Client: My target is a T9SS type A sorting domain-containing protein from Polaribacter atrinae, possibly just one domain of it. The site is a stretch of loops and neighbouring strands, and the binder is an antibody Fv.

Target: MNNFTIKSKEKELIISSKEVIEKVQIYNLLGQNVTTKINLLKQPEVKVNTASFNKGIYIVRVKNSNGSFTKKININ

Starting binder: VH: EVQLVESGGGLVKPGGSLKLSCAASGFTFSKYVMSWVRQSPEKRLEWVAEVNQGGDETYYPDTLTGRFTISRDNAKNTLYLEMTSLRSEDTAMYYCASSENENDYWGQGTLVTVSA VL: DIVMTQSPSSLAVSVGEKVTMSCRSSQSLKIPDTDDNLLAWFQQKPGQSPKMLIYWASKRLSGVPDRFTGSGSGTDFTLTISSVQAEDLAVYYCKQYYDDYTFGGGTKLEIK

Backbone model:
């Protein structure tokens, strides 16, 4: 029932989901929450500004009505 | 050399308030997520608050929602924790901390004692 | 909340001995579709702030001696010190960062 995708582009992540996204959290390699303000009104495609992020591996957690789901991504 | 220096701790009565500060130097402060972690007299560690790089998103454990406010001033390289409605169980050493790209930074802590 | 349980609460060993300590989580810390677990180990020497040793269950931070080894997956994790040195006297904490952050209660290591 994982029905969302994450694409990394320059200075943004694009999260697409069939289910309404209720919350997005992004964590750096050592576990700190780096989440920036996210406009959740623009669905089914939610964009996250990553201009302040260092390049590297991040963990994205998406919450919807079905629960909380986690993916590892690389921001370049 | 990276330094994180906490201040503002002290003795306060239950129901009181304190504002802690953490002065940062030796790194680009605005590039780092900042956190407060506390340690009880029994040596239990508990995450208290976290703020993102720009200061626009804050996070707290559910058990502490509504009493503590984290903030930062990137122009002054300073992190804050405003604590209200303090209880005896808030007695602890309060550390400011940050971790990014294998850089694990902690201050030396500031002691908050809540006692009648 | 994800509960972190450490054992033993304390132990004492001689310099040169091998030490193993346990950390268990109430839920899996494994990132789906990966072999990575969101578990860190911290060392706190007397009078000092905590210091991260291990992240992602098994990866050492730069400058951490290779006698420290993190292992385990899912809900069961182990920190091993292959040959204890006098400077390893500390309390060791595990921390999960899968959902918010919670620390274990710590394992106090004493040197005989």
């Amino acid at each position: 029932m994982n029905n969302f995708t994450i694409k990394s582009k320059e200075k943004e992540l694009i999260i697409s989901s069939k289910e309404v996204i209720e919350k997005v959290q992004i964590y750096n390699l050592l576990g700190q929450n780096v989440t920036t303000k996210i406009n959740l009104l623009k669905q089914p495609e939610v964009k996250v500004n990553t201009a302040s992020f260092n390049k590297g591996i991040y963990i994205v957690r998406v919450k919807n009505s079905n629960g909380s789901f986690t993916k590892k991504i690389n921001i370049n | 050399e990276v330094q994180l220096v906490e201040s503002g701790g002290g003795l306060v009565k239950p129901g009181g308030s304190l504002k802690l500060s953490c002065a940062a130097s030796g790194f680009t402060f605005s590039k780092y997520v900042m956190s407060w972690v506390r340690q009880s007299p029994e040596k239990r560690l508990e995450w208290v608050a976290e703020v993102n790089q720009g200061g626009d998103e804050t996070y707290y454990p559910d058990t502490l929602t509504g009493r503590f406010t984290i903030s930062r001033d990137n122009a002054k390289n300073t992190l804050y924790l405003e604590m209200t409605s303090l209880r005896s169980e808030d007695t602890a050493m309060y550390y400011c901390a940050s971790s990014e790209n294998e850089n694990d930074y902690w201050g030396q802590g500031t002691l908050v004692t809540v006692s009648a | 909340d994800i509960v972190m349980t450490q054992s033993p609460s304390s132990l004492a060993v001689s310099v040169g001995e091998k030490v193993t300590m346990s950390c268990r989580s109430s839920q899996s810390l494994k990132i789906p579709d990966t072999d990575d677990n969101l578990l860190a180990w911290f060392q706190q020497k007397p009078g000092q702030s905590p210091k991260m040793l291990i992240y992602w269950a098994s990866k050492r931070l730069s400058g951490v001696p290779d006698r420290f080894t993190g292992s385990g997956s899912g809900t069961d994790f182990t920190l091993t010190i292959s040959s204890v040195q006098a400077e390893d006297l500390a309390v060791y904490y595990c921390k999960q960062y899968y959902d918010d952050y919670t620390f274990g209660g710590g394992t106090k290591l004493e040197i005989k």

Consultant: All the structures and binding effects here are computed, not measured. H: and L: mark the binder's heavy and light chains, numbered sequentially rather than by an antibody scheme, and target residues have no prefix. Each design is built on and compared with the best so far, called the reference.

Client: What does Y to W at position L:55 do?

Consultant: It is predicted to destabilize the complex. The framework residue L:Y55 rests against target leucines L29 and L30. A larger ring may not fit there, but the variant has no reliable pose, so its contacts are unknown.

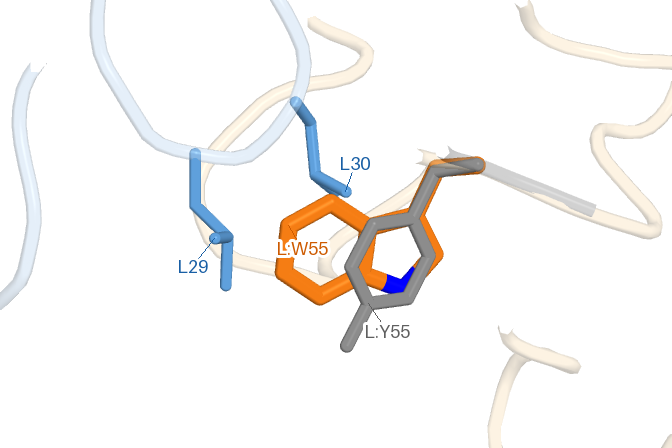
Y to W at position L:55, overlaid on the reference pose near L29 and L30, with the old side chain gray, the new one orange and target residues blue. Throughout, dashed lines are the polar contacts of just the one model drawn; the discussion ignores those that don't recur across predictions.

Client: And P to S at position L:32?

Consultant: Predicted stability is about the same. This CDR-L1 proline only grazes T70, whereas serine hydrogen-bonds to it through backbone and side chain. Those bonds may merely repay the cost of shedding water and loosening the loop.

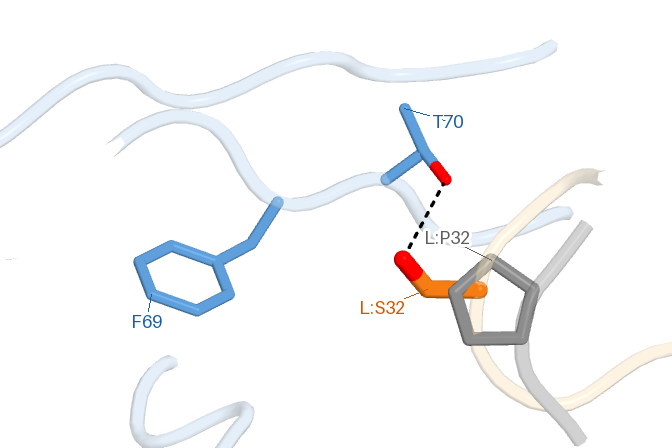
P to S at position L:32, with target F69 and T70.

Client: What about D to V at position L:100?

Consultant: The prediction is neutral. The CDR-L3 aspartate brushes Y27 and valine finds no lasting contact, suggesting that little rests on this side chain.

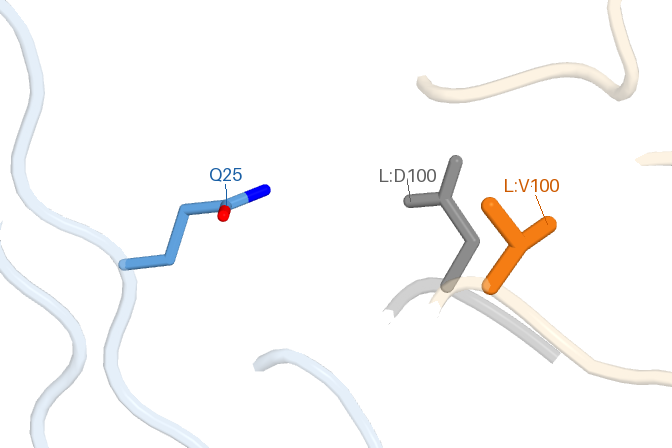
D to V at position L:100, with target Q25.

Client: Suppose we pair Q to E at position H:53 with E to L at position H:100.

Consultant: Together they leave predicted stability essentially unchanged, so the start remains the reference. In CDR-H2, H:E53 settles against V34, which glutamine only skims. In CDR-H3, leucine gives up glutamate's hydrogen bonds to N28 and N54. The H:S99 backbone also lets go of N28, while H:E102 gains contact with L29. Gains and losses may cancel.

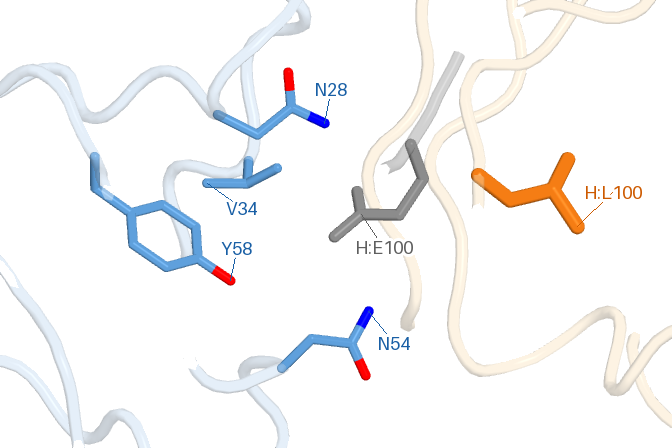
E to L at position H:100, with target N28, V34, N54 and Y58.

Client: How does V to A at position H:33 fare?

Consultant: This edit is predicted to stabilize the complex, and the design becomes the reference. The CDR-H1 valine lies against Q32 and V34, with a backbone hydrogen bond to Q32. Alanine keeps only the packing against Q32, and contacts from H:E57 to K37 and H:E100 to N28 thin out too. Those losses don't explain the gain, though a smaller side chain might ease crowding.

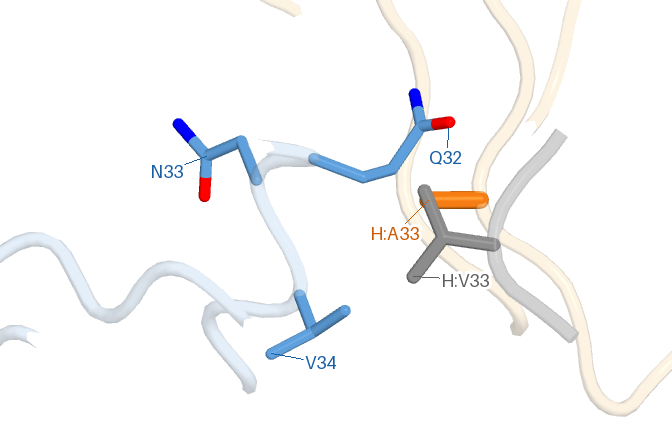
V to A at position H:33, with target Q32, N33 and V34.

Client: What about Y to H at position H:59 with Y to N at position L:101?

Consultant: The pair is predicted to stabilize the complex, and both edits carry forward. In CDR-H2, histidine keeps tyrosine's contact with N33 and adds a hydrogen bond to it. In CDR-L3, asparagine retains the bond to the G31 backbone, but loses the packing there and the bond to the N33 backbone. H:E57 also gains packing against T36 and K37. Compact polar groups may suit this polar loop, but neither edit can be credited alone.

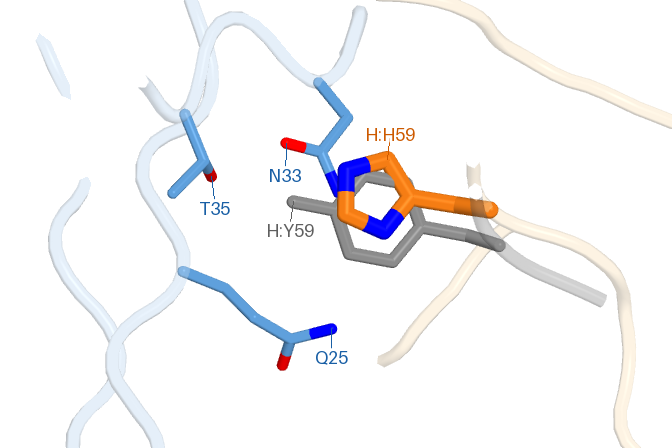
Y to H at position H:59, with target Q25, N33 and T35.

Client: And N to W at position H:101?

Consultant: That is predicted to destabilize the complex greatly. The CDR-H3 asparagine sits at the fringe of L29, L30, N54 and K55. Tryptophan makes no persistent contact, and H:H59 loses its hydrogen bond to N33. The bulky ring plausibly disturbs how the loop sits.

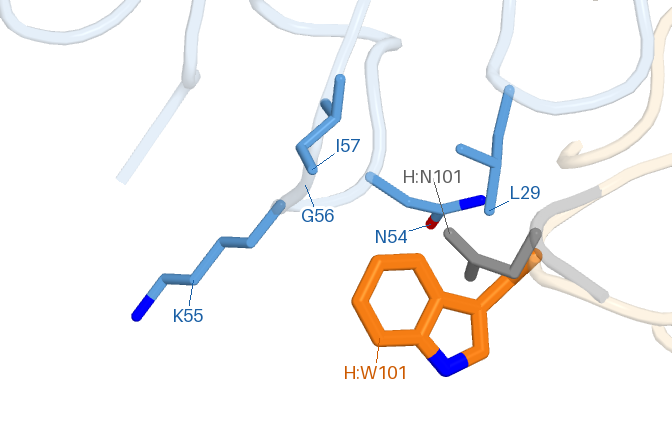
N to W at position H:101, with target L29, N54, K55, G56 and I57.

Client: Does K to E at position H:31 change anything?

Consultant: Hardly, in predicted stability. Either CDR-H1 residue only grazes N54, so the charge seems to matter little, although H:S98 loses a hydrogen bond to Q32. Lysine stays.

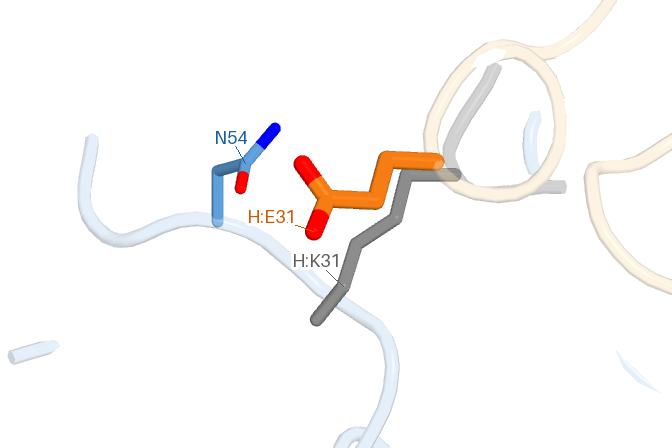
K to E at position H:31, with target N54.

Client: What of L to Q at position L:38 plus Y to V at position L:98?

Consultant: They are predicted to destabilize the complex and are dropped. The CDR-L1 leucine presses on I59, which glutamine scarcely reaches. In CDR-L3, valine preserves the backbone bond to R61 but lacks tyrosine's contact with T70. Reduced nonpolar coverage of the strands may outweigh a new backbone bond from H:K31 to N54, though either edit could be responsible.

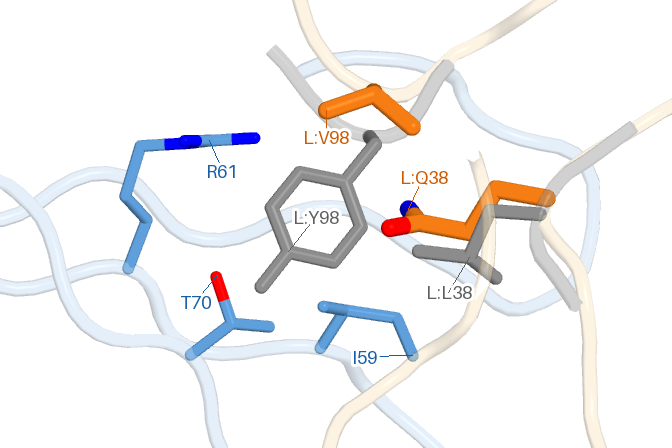
L to Q at position L:38 and Y to V at position L:98, with target I59, R61 and T70.

Client: How about D to G at position H:104?

Consultant: Glycine is predicted to destabilize the complex. Both residues make only glancing contact with L30, and H:S99 even gains packing against Q32, so the contacts offer no explanation. Glycine might make CDR-H3 too flexible.

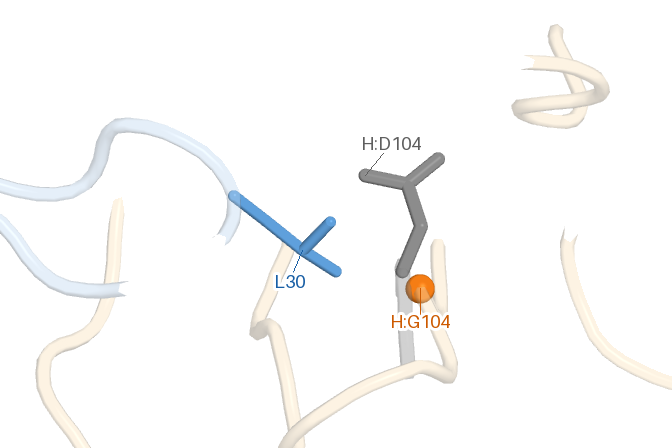
D to G at position H:104, with target L30.

Client: And L to E at position L:38?

Consultant: The prediction is a destabilized complex. Glutamate still lies against I59 and adds a salt bridge to R61, and L:I31 also reaches I59. However, L:W56 loses I59 and H:H59 loses N33. A polar group beside the nonpolar I59 may cost more than a salt bridge returns, which would also fit the glutamine design.

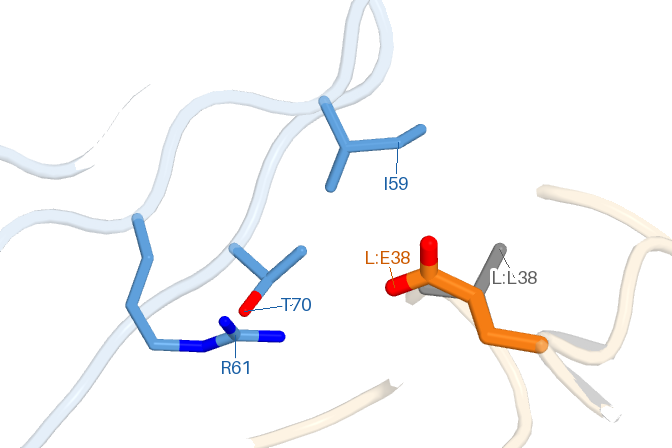
L to E at position L:38, with target I59, R61 and T70.

Client: What happens with S to N at position H:99 and I to V at position L:31?

Consultant: This combination is predicted to destabilize the complex, so the reference stands. In CDR-H3, asparagine keeps serine's backbone bonds to N28 and Q32 and its contact with L30, while H:E100 gains packing against N28. In CDR-L1, isoleucine leans on K71 and K72, but the shorter valine only skims I59, T70 and K72. That lost packing is a possible cause, though the edits aren't separated here.

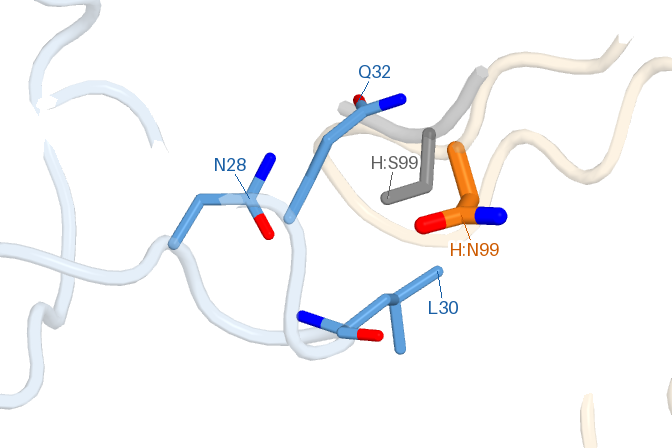
S to N at position H:99, with target N28, L30 and Q32.

Client: What about Y to I at position L:97?

Consultant: Isoleucine is predicted to stabilize the complex, giving a new reference. Both CDR-L3 residues sit against L30 and G31. The gains appear in CDR-H3, where the H:S99 side chain now hydrogen-bonds to N28 and Q32, and H:N101 to the K55 backbone. Removing the ring may let the target loop settle better between the chains.

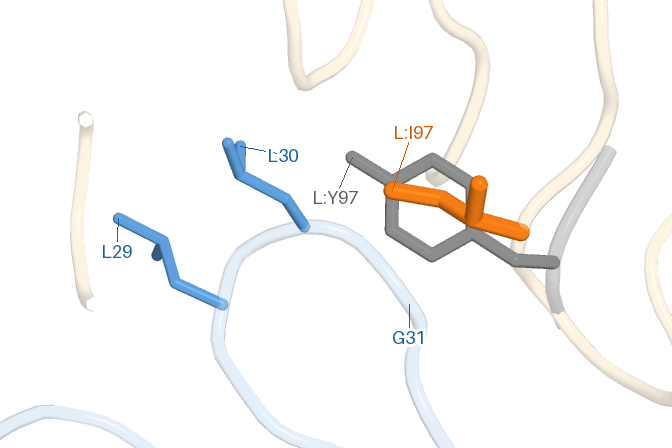
Y to I at position L:97, with target L29, L30 and G31.

Client: And I to T at position L:97?

Consultant: No clear change in stability is predicted, and isoleucine stays. Threonine keeps contact with G31 but not L30. The bonds from H:A33 to Q32 and from the H:S99 side chain to N28 also go, as does H:E50's packing against Q32. The contacts don't explain this tolerance, but a compact, branched shape may matter more than hydrophobicity.

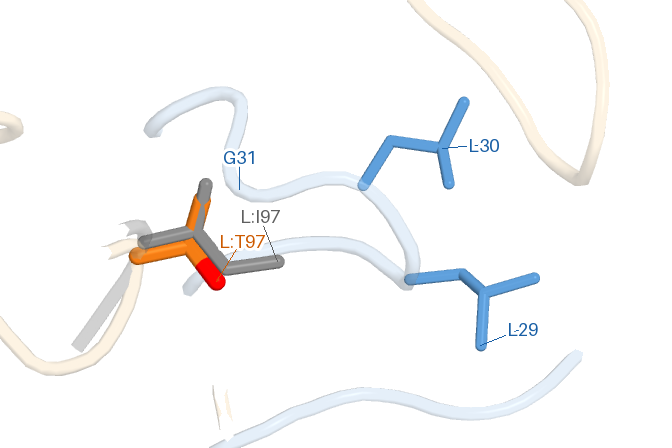
I to T at position L:97, with target L29, L30 and G31.

Client: How does P to D at position L:32 do?

Consultant: It is predicted to be neutral, so proline stays. Aspartate packs against T70 and hydrogen-bonds to it, where proline hardly reaches, and L:I31 gains contact with I59. As with serine, extra bonds here bring no evident benefit.

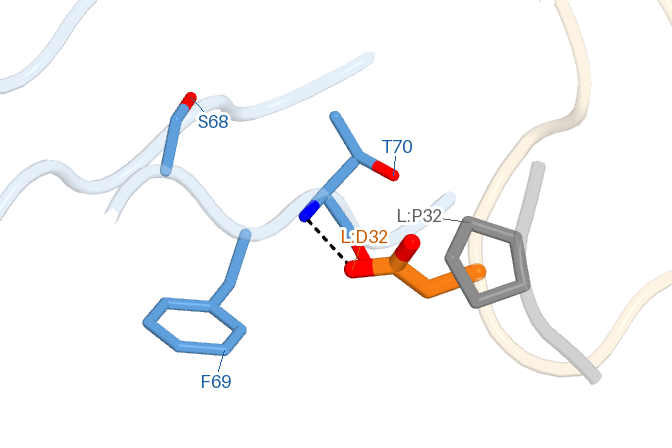
P to D at position L:32, with target S68, F69 and T70.

Client: What about S to N at position H:99 by itself?

Consultant: Predicted stability stays level, and serine is kept. Asparagine preserves the backbone bonds and L30 contact, but trades serine's side-chain bonds to N28 and Q32 for packing against Q32. H:N101 loses its bond to K55, while L:D99 gains a salt bridge to R61 and L:I31 meets I59. This points toward L:V31 as the liability in the earlier pair, although the reference has since changed.

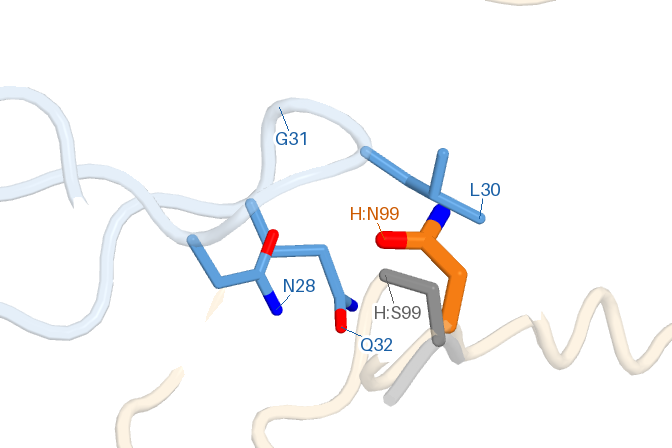
S to N at position H:99, with target N28, L30, G31 and Q32.

Client: And K to V at position L:95?

Consultant: It is predicted to destabilize the complex severely. The CDR-L3 lysine just brushes L30, and valine has no lasting contact. Over in CDR-H2, H:N52 loses its bond to T35, H:E57 shifts its packing from T36 and K37 to T35, and both H:E57 and H:H59 bond to T36. Such distant changes suggest that lysine helps shape the binding surface.

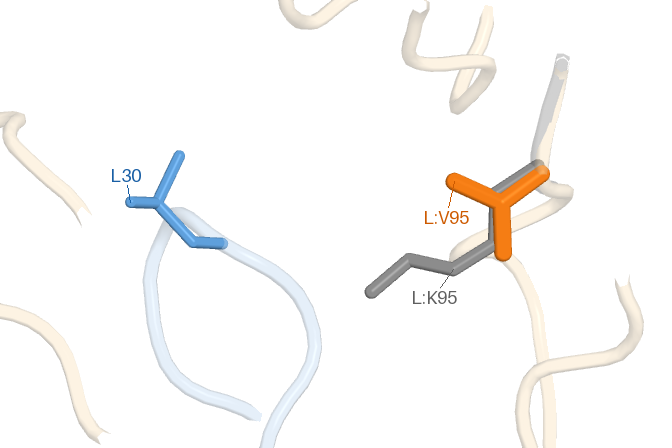
K to V at position L:95, with target L30.

Client: Which design is best overall?

Consultant: The one carrying V to A at position H:33, Y to H at position H:59, Y to I at position L:97 and Y to N at position L:101. Relative to the start, these edits are predicted to stabilize the complex greatly, and the interface is modelled with confidence.

Final binder: VH: EVQLVESGGGLVKPGGSLKLSCAASGFTFSKYAMSWVRQSPEKRLEWVAEVNQGGDETHYPDTLTGRFTISRDNAKNTLYLEMTSLRSEDTAMYYCASSENENDYWGQGTLVTVSA VL: DIVMTQSPSSLAVSVGEKVTMSCRSSQSLKIPDTDDNLLAWFQQKPGQSPKMLIYWASKRLSGVPDRFTGSGSGTDFTLTISSVQAEDLAVYYCKQIYDDNTFGGGTKLEIK

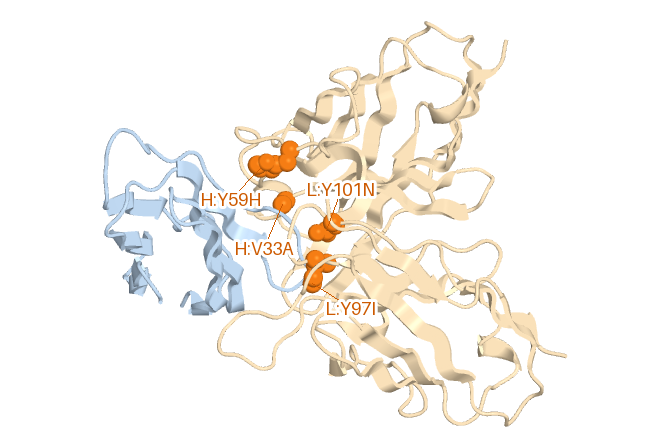
The whole final complex, with the target pale blue, the binder pale orange and side chains that differ from the start as orange spheres.

Client: So what does this target want from a binder?

Consultant: The predictions favor nonpolar cover for its exposed hydrophobic residues: L:M52, L:Y55, L:W56 and L:I97 around L29 and L30, and L:W56 and L:L38 over I59. Beside these, acidic L:D36 pairs with K72.

Along N28 and G31 through T35, they favor hydrogen bonding, often to the target backbone, from H:S35, H:E50, H:N52, H:S99 and L:N101. Smaller side chains do well at several places around this loop: alanine at H:33, a compact branched residue at L:97, and histidine at H:59 together with asparagine at L:101.

They disfavor tryptophan at L:55 or H:101, polar replacements for L:L38, and possibly shortening L:I31. They also favor keeping L:K95 and H:D104, despite how little these touch the target. An added hydrogen bond to T70 or salt bridge to R61 is not enough to improve predicted binding.